Designing a minibinder against a DUF4242 domain-containing protein

The binder covers a surface made mostly of β-strands and their adjoining loops on a DUF4242 domain-containing protein from Planctomycetota. This surface mixes aromatic side chains with lysines and offers backbone groups for hydrogen bonding.

Target sequence: MNIRYKDYDLDAAPAKSYGKDEWMTSVHINKLSADGYKTKAFYCKETFDTKEEAEEHTMTLGKQIVDGEHPDFKIDF

Starting binder, 89 residues: MIIRLYILQLPDGDSLVDARFYDNPNDKEPKEAFAFFVPKSKEDVLKIAKESKDAKDFVKKILKIAKKASPKNLPKDNSGSEEVEVTLN

Here is the predicted structure of the unmutated complex.
Amino acid sequence: MNIRYKDYDLDAAPAKSYGKDEWMTSVHINKLSADGYKTKAFYCKETFDTKEEAEEHTMTLGKQIVDGEHPDFKIDF
Amino acid sequence: MIIRLYILQLPDGDSLVDARFYDNPNDKEPKEAFAFFVPKSKEDVLKIAKESKDAKDFVKKILKIAKKASPKNLPKDNSGSEEVEVTLN
């Protein structure tokens, strides 16, 4: 799942944890800069029973980070 | 099958390997994605990837050393590390 949000591209590709029946949040936040495409990935501790739940949370997380509203995750490009 | 790897250096010296498996190079979404917690640095995981014959060989090597871990075991602050992307056939 990929969306454009403000000056960033948000890629949601939740990953299944190896050896567990759990889905983790995995959001990649991308921005085009003068020296190329910058990418930063964020992984949080929350897990989900379904891929769809993880995808929804991932997009919410990505927007929260871009908006500067996440208490721990920050972007600096 | 194609694997795209995103390798995140963790503060404790280990790496998170986000492996995304694609049937075709043009697919927008992976068929499967797995997170592996590996007791090797990002640089060492990259070396393993570069020395691997193909995606299957890489996965075999990583599975031998991967730890059974949950995202709940991640450090609280895992932001700020720049990911490295590697593609294997």

At the start, the binder's third strand pairs with the backbone of target Lys16 and Tyr18 through Ala33 and Ala35. Binder Phe36, Leu63 and Ala66 gather around target Tyr18, while binder Leu8, Leu16 and Leu74 lie against target Tyr43. A long binder loop also reaches across to target Asp72 and Phe73.

All structures and effects on binding here are computed, not measured. Each mutant is built on the best design so far, called the template, and compared with it.

1. Lys72→Asp is predicted to be neutral for binding. This binder loop residue only grazes target Lys45, whether it is lysine or aspartate. Reversing a charge near a target lysine looks attractive, but no salt bridge forms in the model, which may be why nothing is gained. The template keeps Lys72.

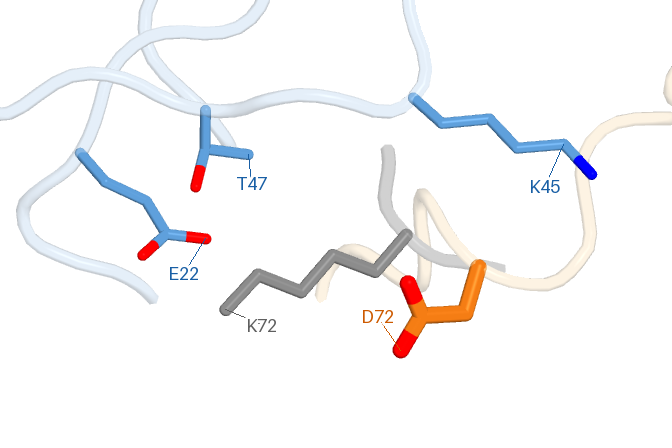
Lys72→Asp, with the old side chain in gray, the new one in orange, and target Glu22, Lys45 and Thr47 in blue. In every panel, a dashed line is a polar contact in that particular model; some don't hold up in repeat predictions, and the text doesn't count them.

2. If Phe34→Met is tested, it is expected to come out level with the template. On the binder's third strand, phenylalanine rests against target Lys16, whereas methionine leans on target Tyr18. One hydrophobic contact seems to substitute for the other, and Phe34 stays.

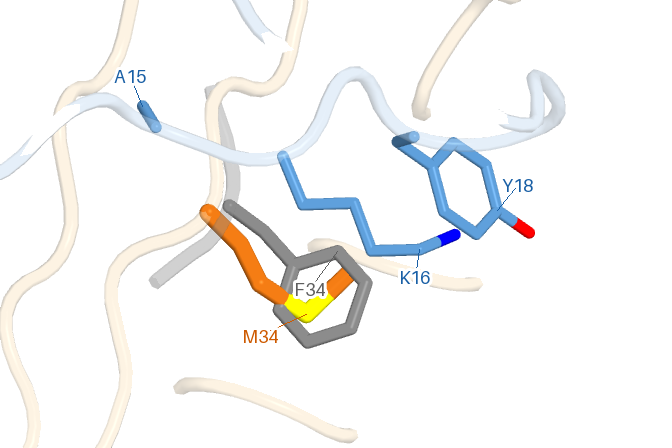
Phe34→Met beside target Ala15, Lys16 and Tyr18.

3. According to the prediction, the Phe37→Leu mutant binds better than the template. Neither side chain at this third-strand position makes a lasting target contact, so the effect is probably indirect, perhaps through the binder's own packing. Binder Lys68 now settles against target Gly19 and Lys20, while the hydrogen bonds from binder Arg20 to target Ser26 and from the binder's Leu74 backbone to target Lys45 disappear. Leu37 is carried forward.

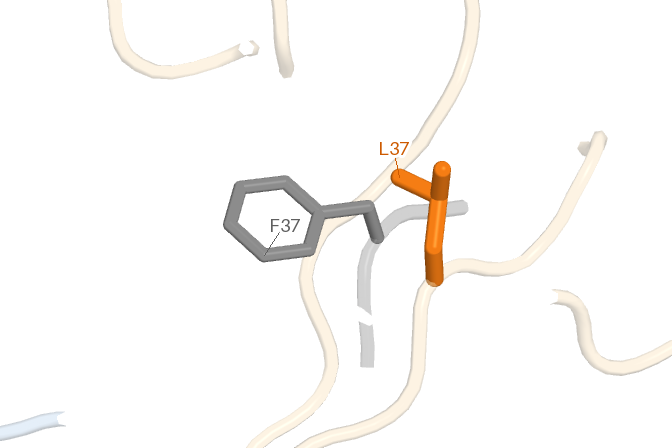
Phe37→Leu, with no target residue near enough to be drawn.

4. Were the binder to take on Ser81→Asp, the predicted result would be no real change in binding. The loop serine brushes target Ala41, and aspartate finds no steady partner, so the side chain appears to contribute little either way. The mutation is not kept.

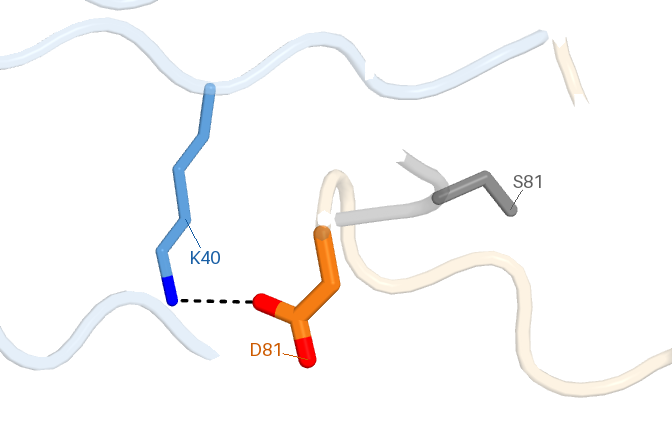
Ser81→Asp near target Lys40.

5. Asn78→Leu gives a predicted loss of affinity. In the binder's long loop, asparagine hydrogen-bonds to the backbone of target Tyr43 and lies against target Tyr43 and Phe73. Leucine retains only the packing with Tyr43. Although similar in size, it has no side-chain amide, so a likely explanation is that the loop loses a polar anchor. Asn78 stays.

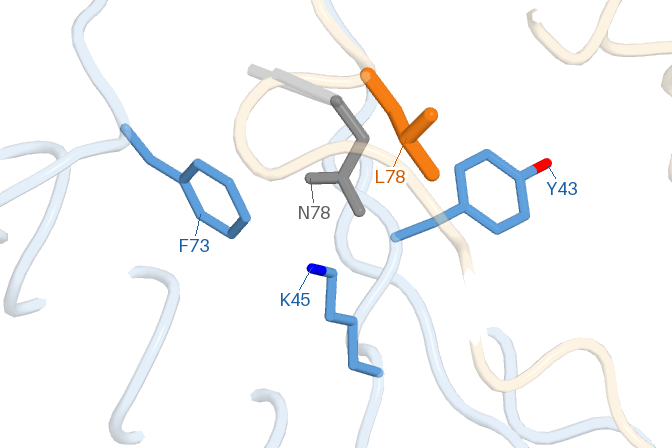
Asn78→Leu among target Tyr43, Lys45 and Phe73.

6. For Ser81→Asn, the computed verdict is neutral. Asparagine rests on target Thr39, where serine only skimmed target Ala41. Elsewhere, binder Ser70 gains a hydrogen bond to target Ser17, but binder Lys68 and Pro71 leave target Lys20 and Lys45, respectively. The gains and losses may cancel, and the template is unchanged.

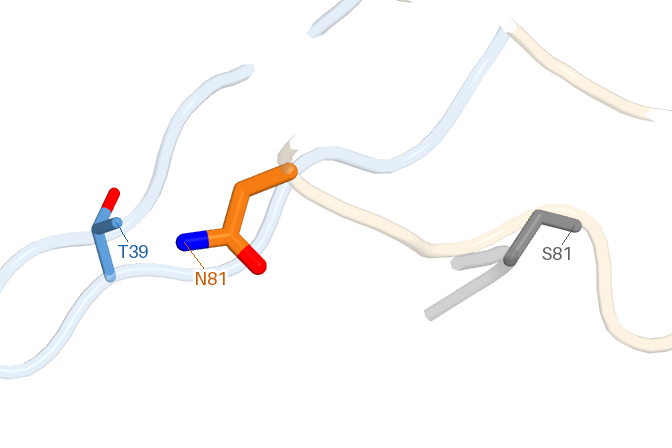
Ser81→Asn beside target Thr39, with the old binder laid onto the new pose.

7. Phe36→Ser is expected to come out far behind the template. The third-strand phenylalanine lies against target Tyr18, and with serine the binder can no longer be placed on the target with confidence. A small polar side chain cannot cover a tyrosine ring as phenylalanine does, which suggests that this aromatic contact is an anchor. Phe36 is retained.

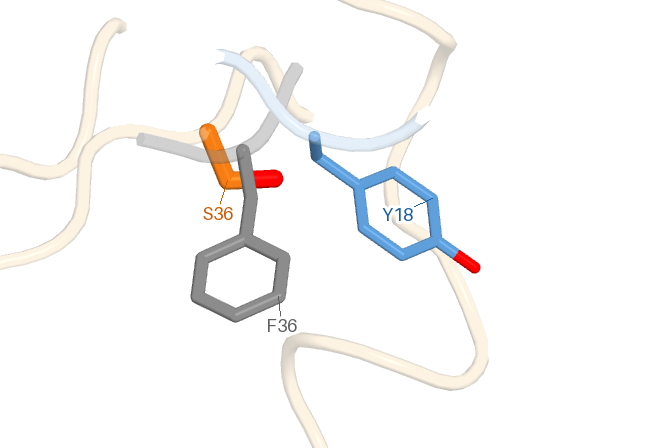
Phe36→Ser with target Tyr18.

8. According to the prediction, the Tyr6→Leu mutant binds about as well as the template. On the binder's first strand, tyrosine contacts target His28, while leucine contacts target Tyr43 instead. The position seems able to use either neighbor, with no strict need for a ring or hydroxyl. Tyr6 remains.

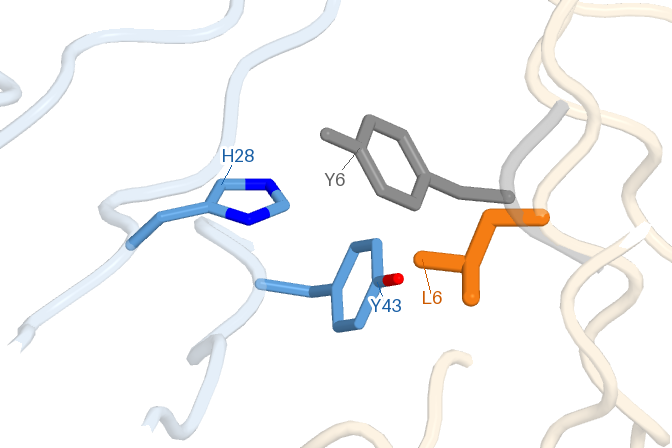
Tyr6→Leu with target His28 and Tyr43.

9. Were the binder to take on Phe36→Asp, the modelled result would be a large loss of binding. Aspartate hardly reaches target Ser17 and Tyr18, and the backbone hydrogen bond between binder Ala33 and target Lys16 is lost. Hydrogen bonds gained elsewhere, such as binder Asp18 to target Tyr43, do not make up for it. As with serine, the likely problem is removing hydrophobic cover from target Tyr18, so Phe36 stays.

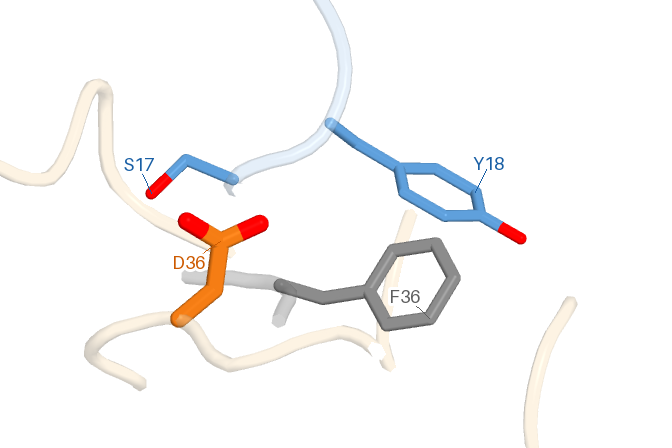
Phe36→Asp next to target Ser17 and Tyr18.

10. Ala69→His lowers predicted affinity. The loop alanine sits lightly among target Ser17, Tyr18, Lys20 and Met24. Histidine makes only glancing contact with Tyr18 and Lys20, and neighboring binder Lys68 comes away from target Gly19 and Lys20. The ring may be too bulky to let the loop lie close, and the mutation is dropped.

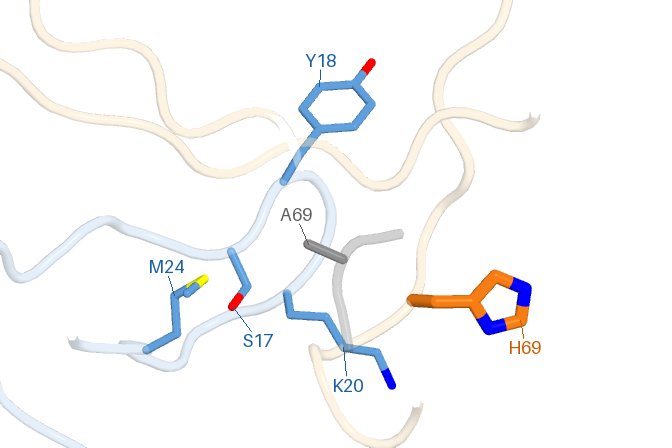
Ala69→His among target Ser17, Tyr18, Lys20 and Met24.

11. Arg20→Val is computed to stabilize binding. The second-strand arginine rests on target Ala13, whereas valine has no consistent target contact. The long loop also rearranges: binder Asn78 gives up its hydrogen bond to target Tyr43 and pairs backbone to backbone with target Lys74, as binder Ser81 does with target Ala41. Valine suits β-strands, and removing a long charged side chain may let the binder seat better. Val20 joins the template.

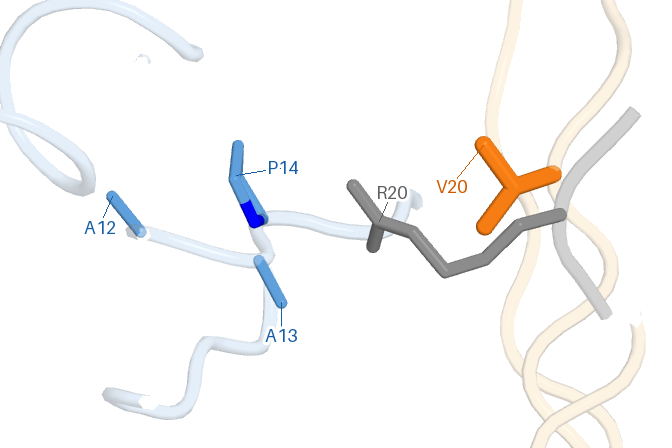
Arg20→Val near target Ala12, Ala13 and Pro14.

12. If Leu63→Tyr is tested, it is predicted to fall behind the template. Both residues contact target Tyr18 from the binder's second helix, but the mutant loses the backbone pairing at binder Asn78 and Ser81. The local contacts do not explain this, though tyrosine's hydroxyl could be awkward in a hydrophobic cluster. The template keeps Leu63.

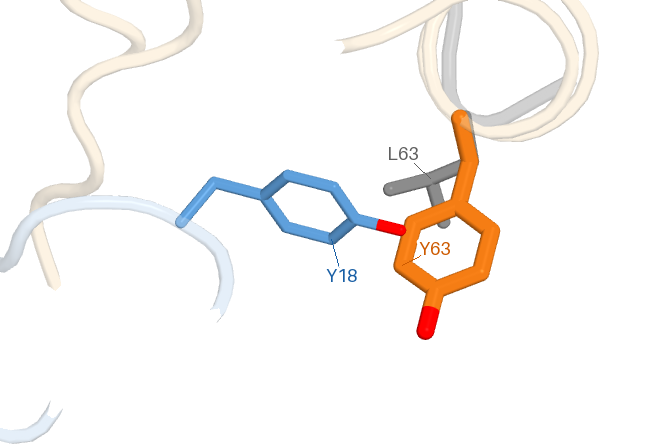
Leu63→Tyr against target Tyr18.

13. According to the prediction, the Glu82→Arg mutant binds worse than the template. The loop glutamate lies along target Lys40 and forms a salt bridge with it, while arginine holds no steady contact. Binder Asn78 also loses its backbone bond to target Lys74. Putting a positive charge near a lysine may matter as much as losing the bridge. Arginine is not adopted.

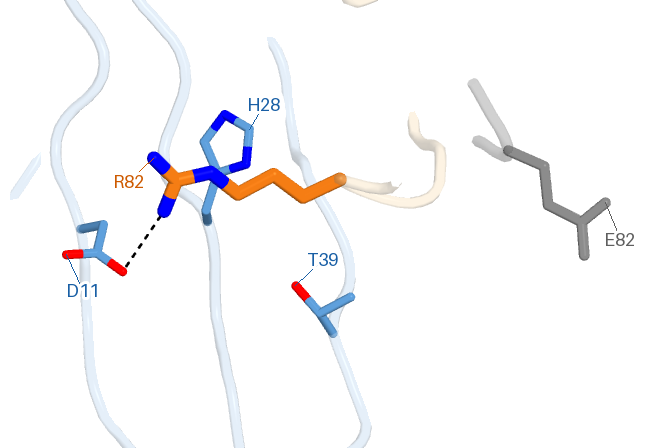
Glu82→Arg with target Asp11, His28 and Thr39, the old binder laid onto the new pose.

14. Were the binder to take on Ala69→Met, predicted binding would drop sharply. Methionine preserves the backbone hydrogen bond to target Lys20 and even adds packing against target Met24. However, binder Lys68, Leu74 and Asn78 lose their packing with target Lys20, Tyr43 and Asp72, respectively. Together with histidine, this suggests that bulk here disturbs the rest of the loop. Ala69 stays.

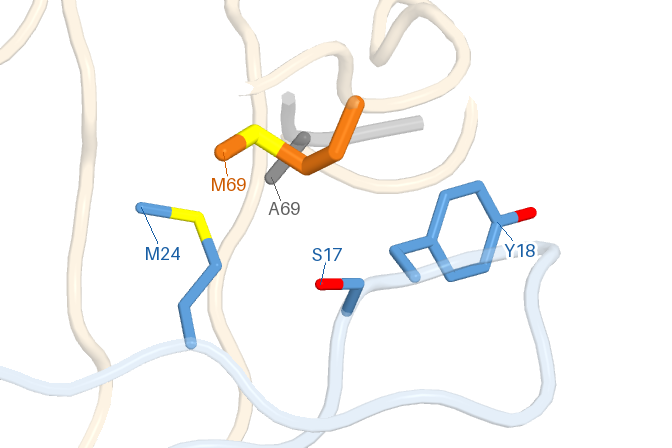
Ala69→Met beside target Ser17, Tyr18 and Met24.

15. Ala66→Val, Lys68→Tyr and Lys76→Ala together give a large predicted loss of affinity. In the template, binder Ala66 contacts target Tyr18, binder Lys68 contacts target Lys20, and binder Lys76 just reaches target Lys45. The mutant has no reliably modelled binding arrangement. Crowding by the larger loop residues is plausible, but no single mutation can be blamed, and none is kept.

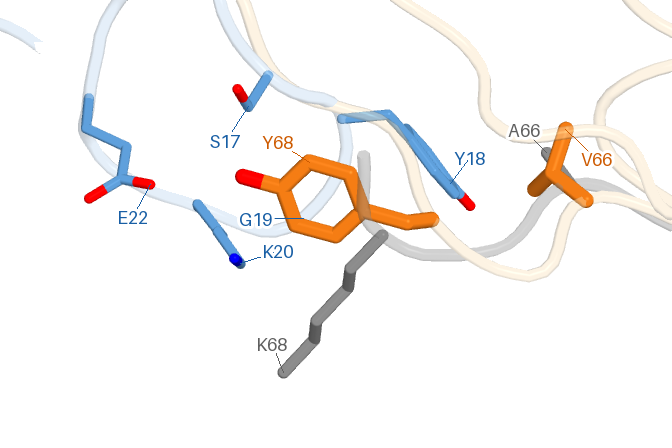
Lys68→Tyr and Ala66→Val near target Tyr18, Gly19 and Lys20, with the mutant laid onto the earlier design's pose.

16. For Glu83→Pro, the computed verdict is stabilizing. The loop glutamate hydrogen-bonds to target His28 and Tyr43 and lies against target Ala41 and Tyr43. Proline keeps only the Ala41 contact, while binder Ala69 gains a backbone hydrogen bond to target Ser17. Proline may hold the loop in a useful shape, or avoid the cost of partly burying a charge. Pro83 is carried forward.

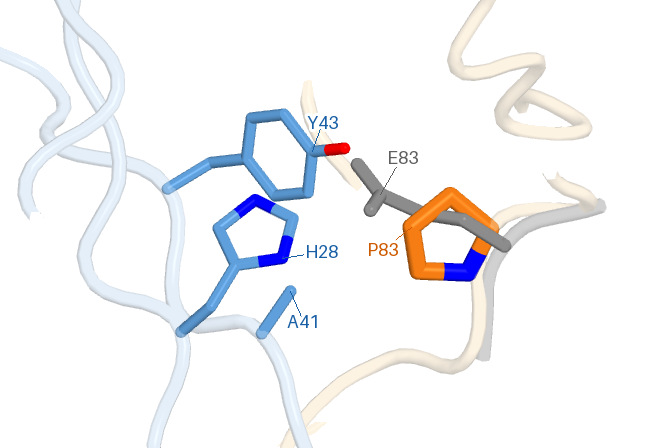
Glu83→Pro with target His28, Ala41 and Tyr43.

17. Val20→Arg is expected to land far behind the template. Where valine had no lasting contact, the restored arginine forms a salt bridge with target Asp11, and binder Glu29 regains a hydrogen bond to the backbone of target Met1. These added contacts do not explain the loss, but the result agrees with mutant 11 in favoring valine on this strand. Val20 remains.

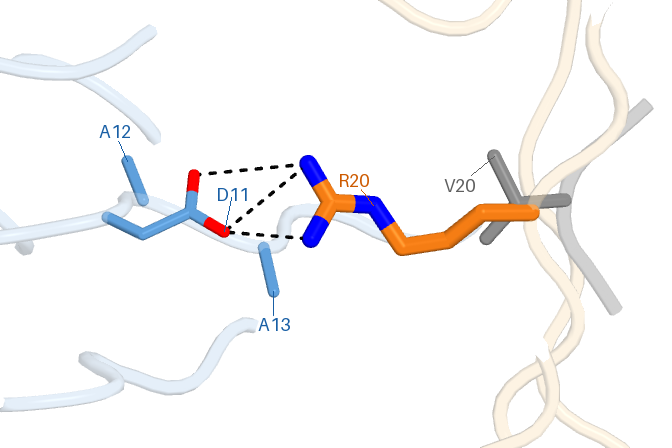
Val20→Arg near target Asp11, Ala12 and Ala13.

18. According to the prediction, the mutant combining Phe34→Ile, Leu63→Phe and Glu82→Ala binds better than the template. Binder residue 34 shifts from target Lys16 to Tyr18, binder Phe63 maintains the contact with that tyrosine, and binder Ala82 gives up the salt bridge to target Lys40. Fuller hydrophobic enclosure of Tyr18 may outweigh the lost bridge, although the individual contributions cannot be separated. All three mutations are kept.

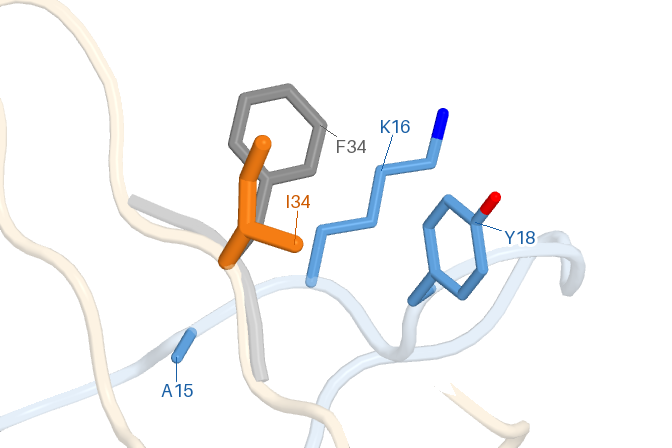
Phe34→Ile beside target Ala15, Lys16 and Tyr18.

Mutant 18 is the best design overall, with a confidently modelled interface and far better predicted binding than the start. It carries Phe34→Ile, Phe37→Leu, Arg20→Val, Leu63→Phe, Glu82→Ala and Glu83→Pro.

Final sequence: MIIRLYILQLPDGDSLVDAVFYDNPNDKEPKEAIAFLVPKSKEDVLKIAKESKDAKDFVKKIFKIAKKASPKNLPKDNSGSAPVEVTLN

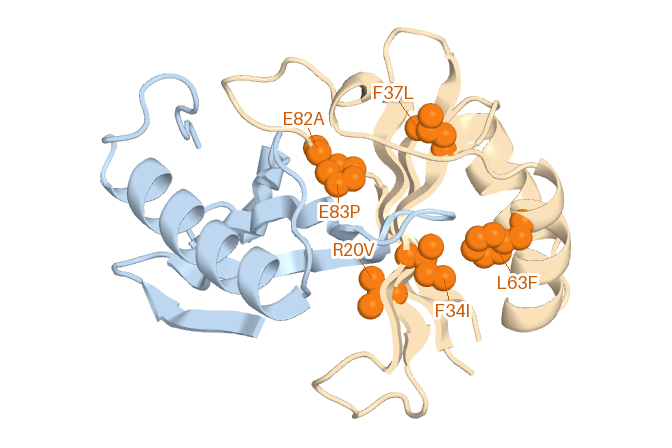
The whole final complex, with the target in pale blue, the binder in pale orange and the side chains that differ from the start as orange spheres.

Against this target, the predictions favor a hydrophobic enclosure around target Tyr18, next to the strand pairing made by binder Ala33 and Ala35. Binder Phe36 is its best-supported member, since serine and aspartate are both very costly there. Binder Ile34, Phe63 and Ala66 complete it, although the first two are favored only as part of a combination, and tyrosine at 63 is disfavored. A second hydrophobic patch sets binder Leu8, Leu16 and Leu74 against target Tyr43.

In the binder's long loop, the predictions favor residues that appear to let the backbone lie close to the target: small alanine at 69, asparagine over leucine at 78, and proline at 83. They also prefer valine at binder position 20 and leucine at 37, though neither steadily touches the target. The choices to avoid in the binder are small polar or charged residues at 36, bulk at 69, and arginine at 20 or 82, even where the substitution offers a new contact.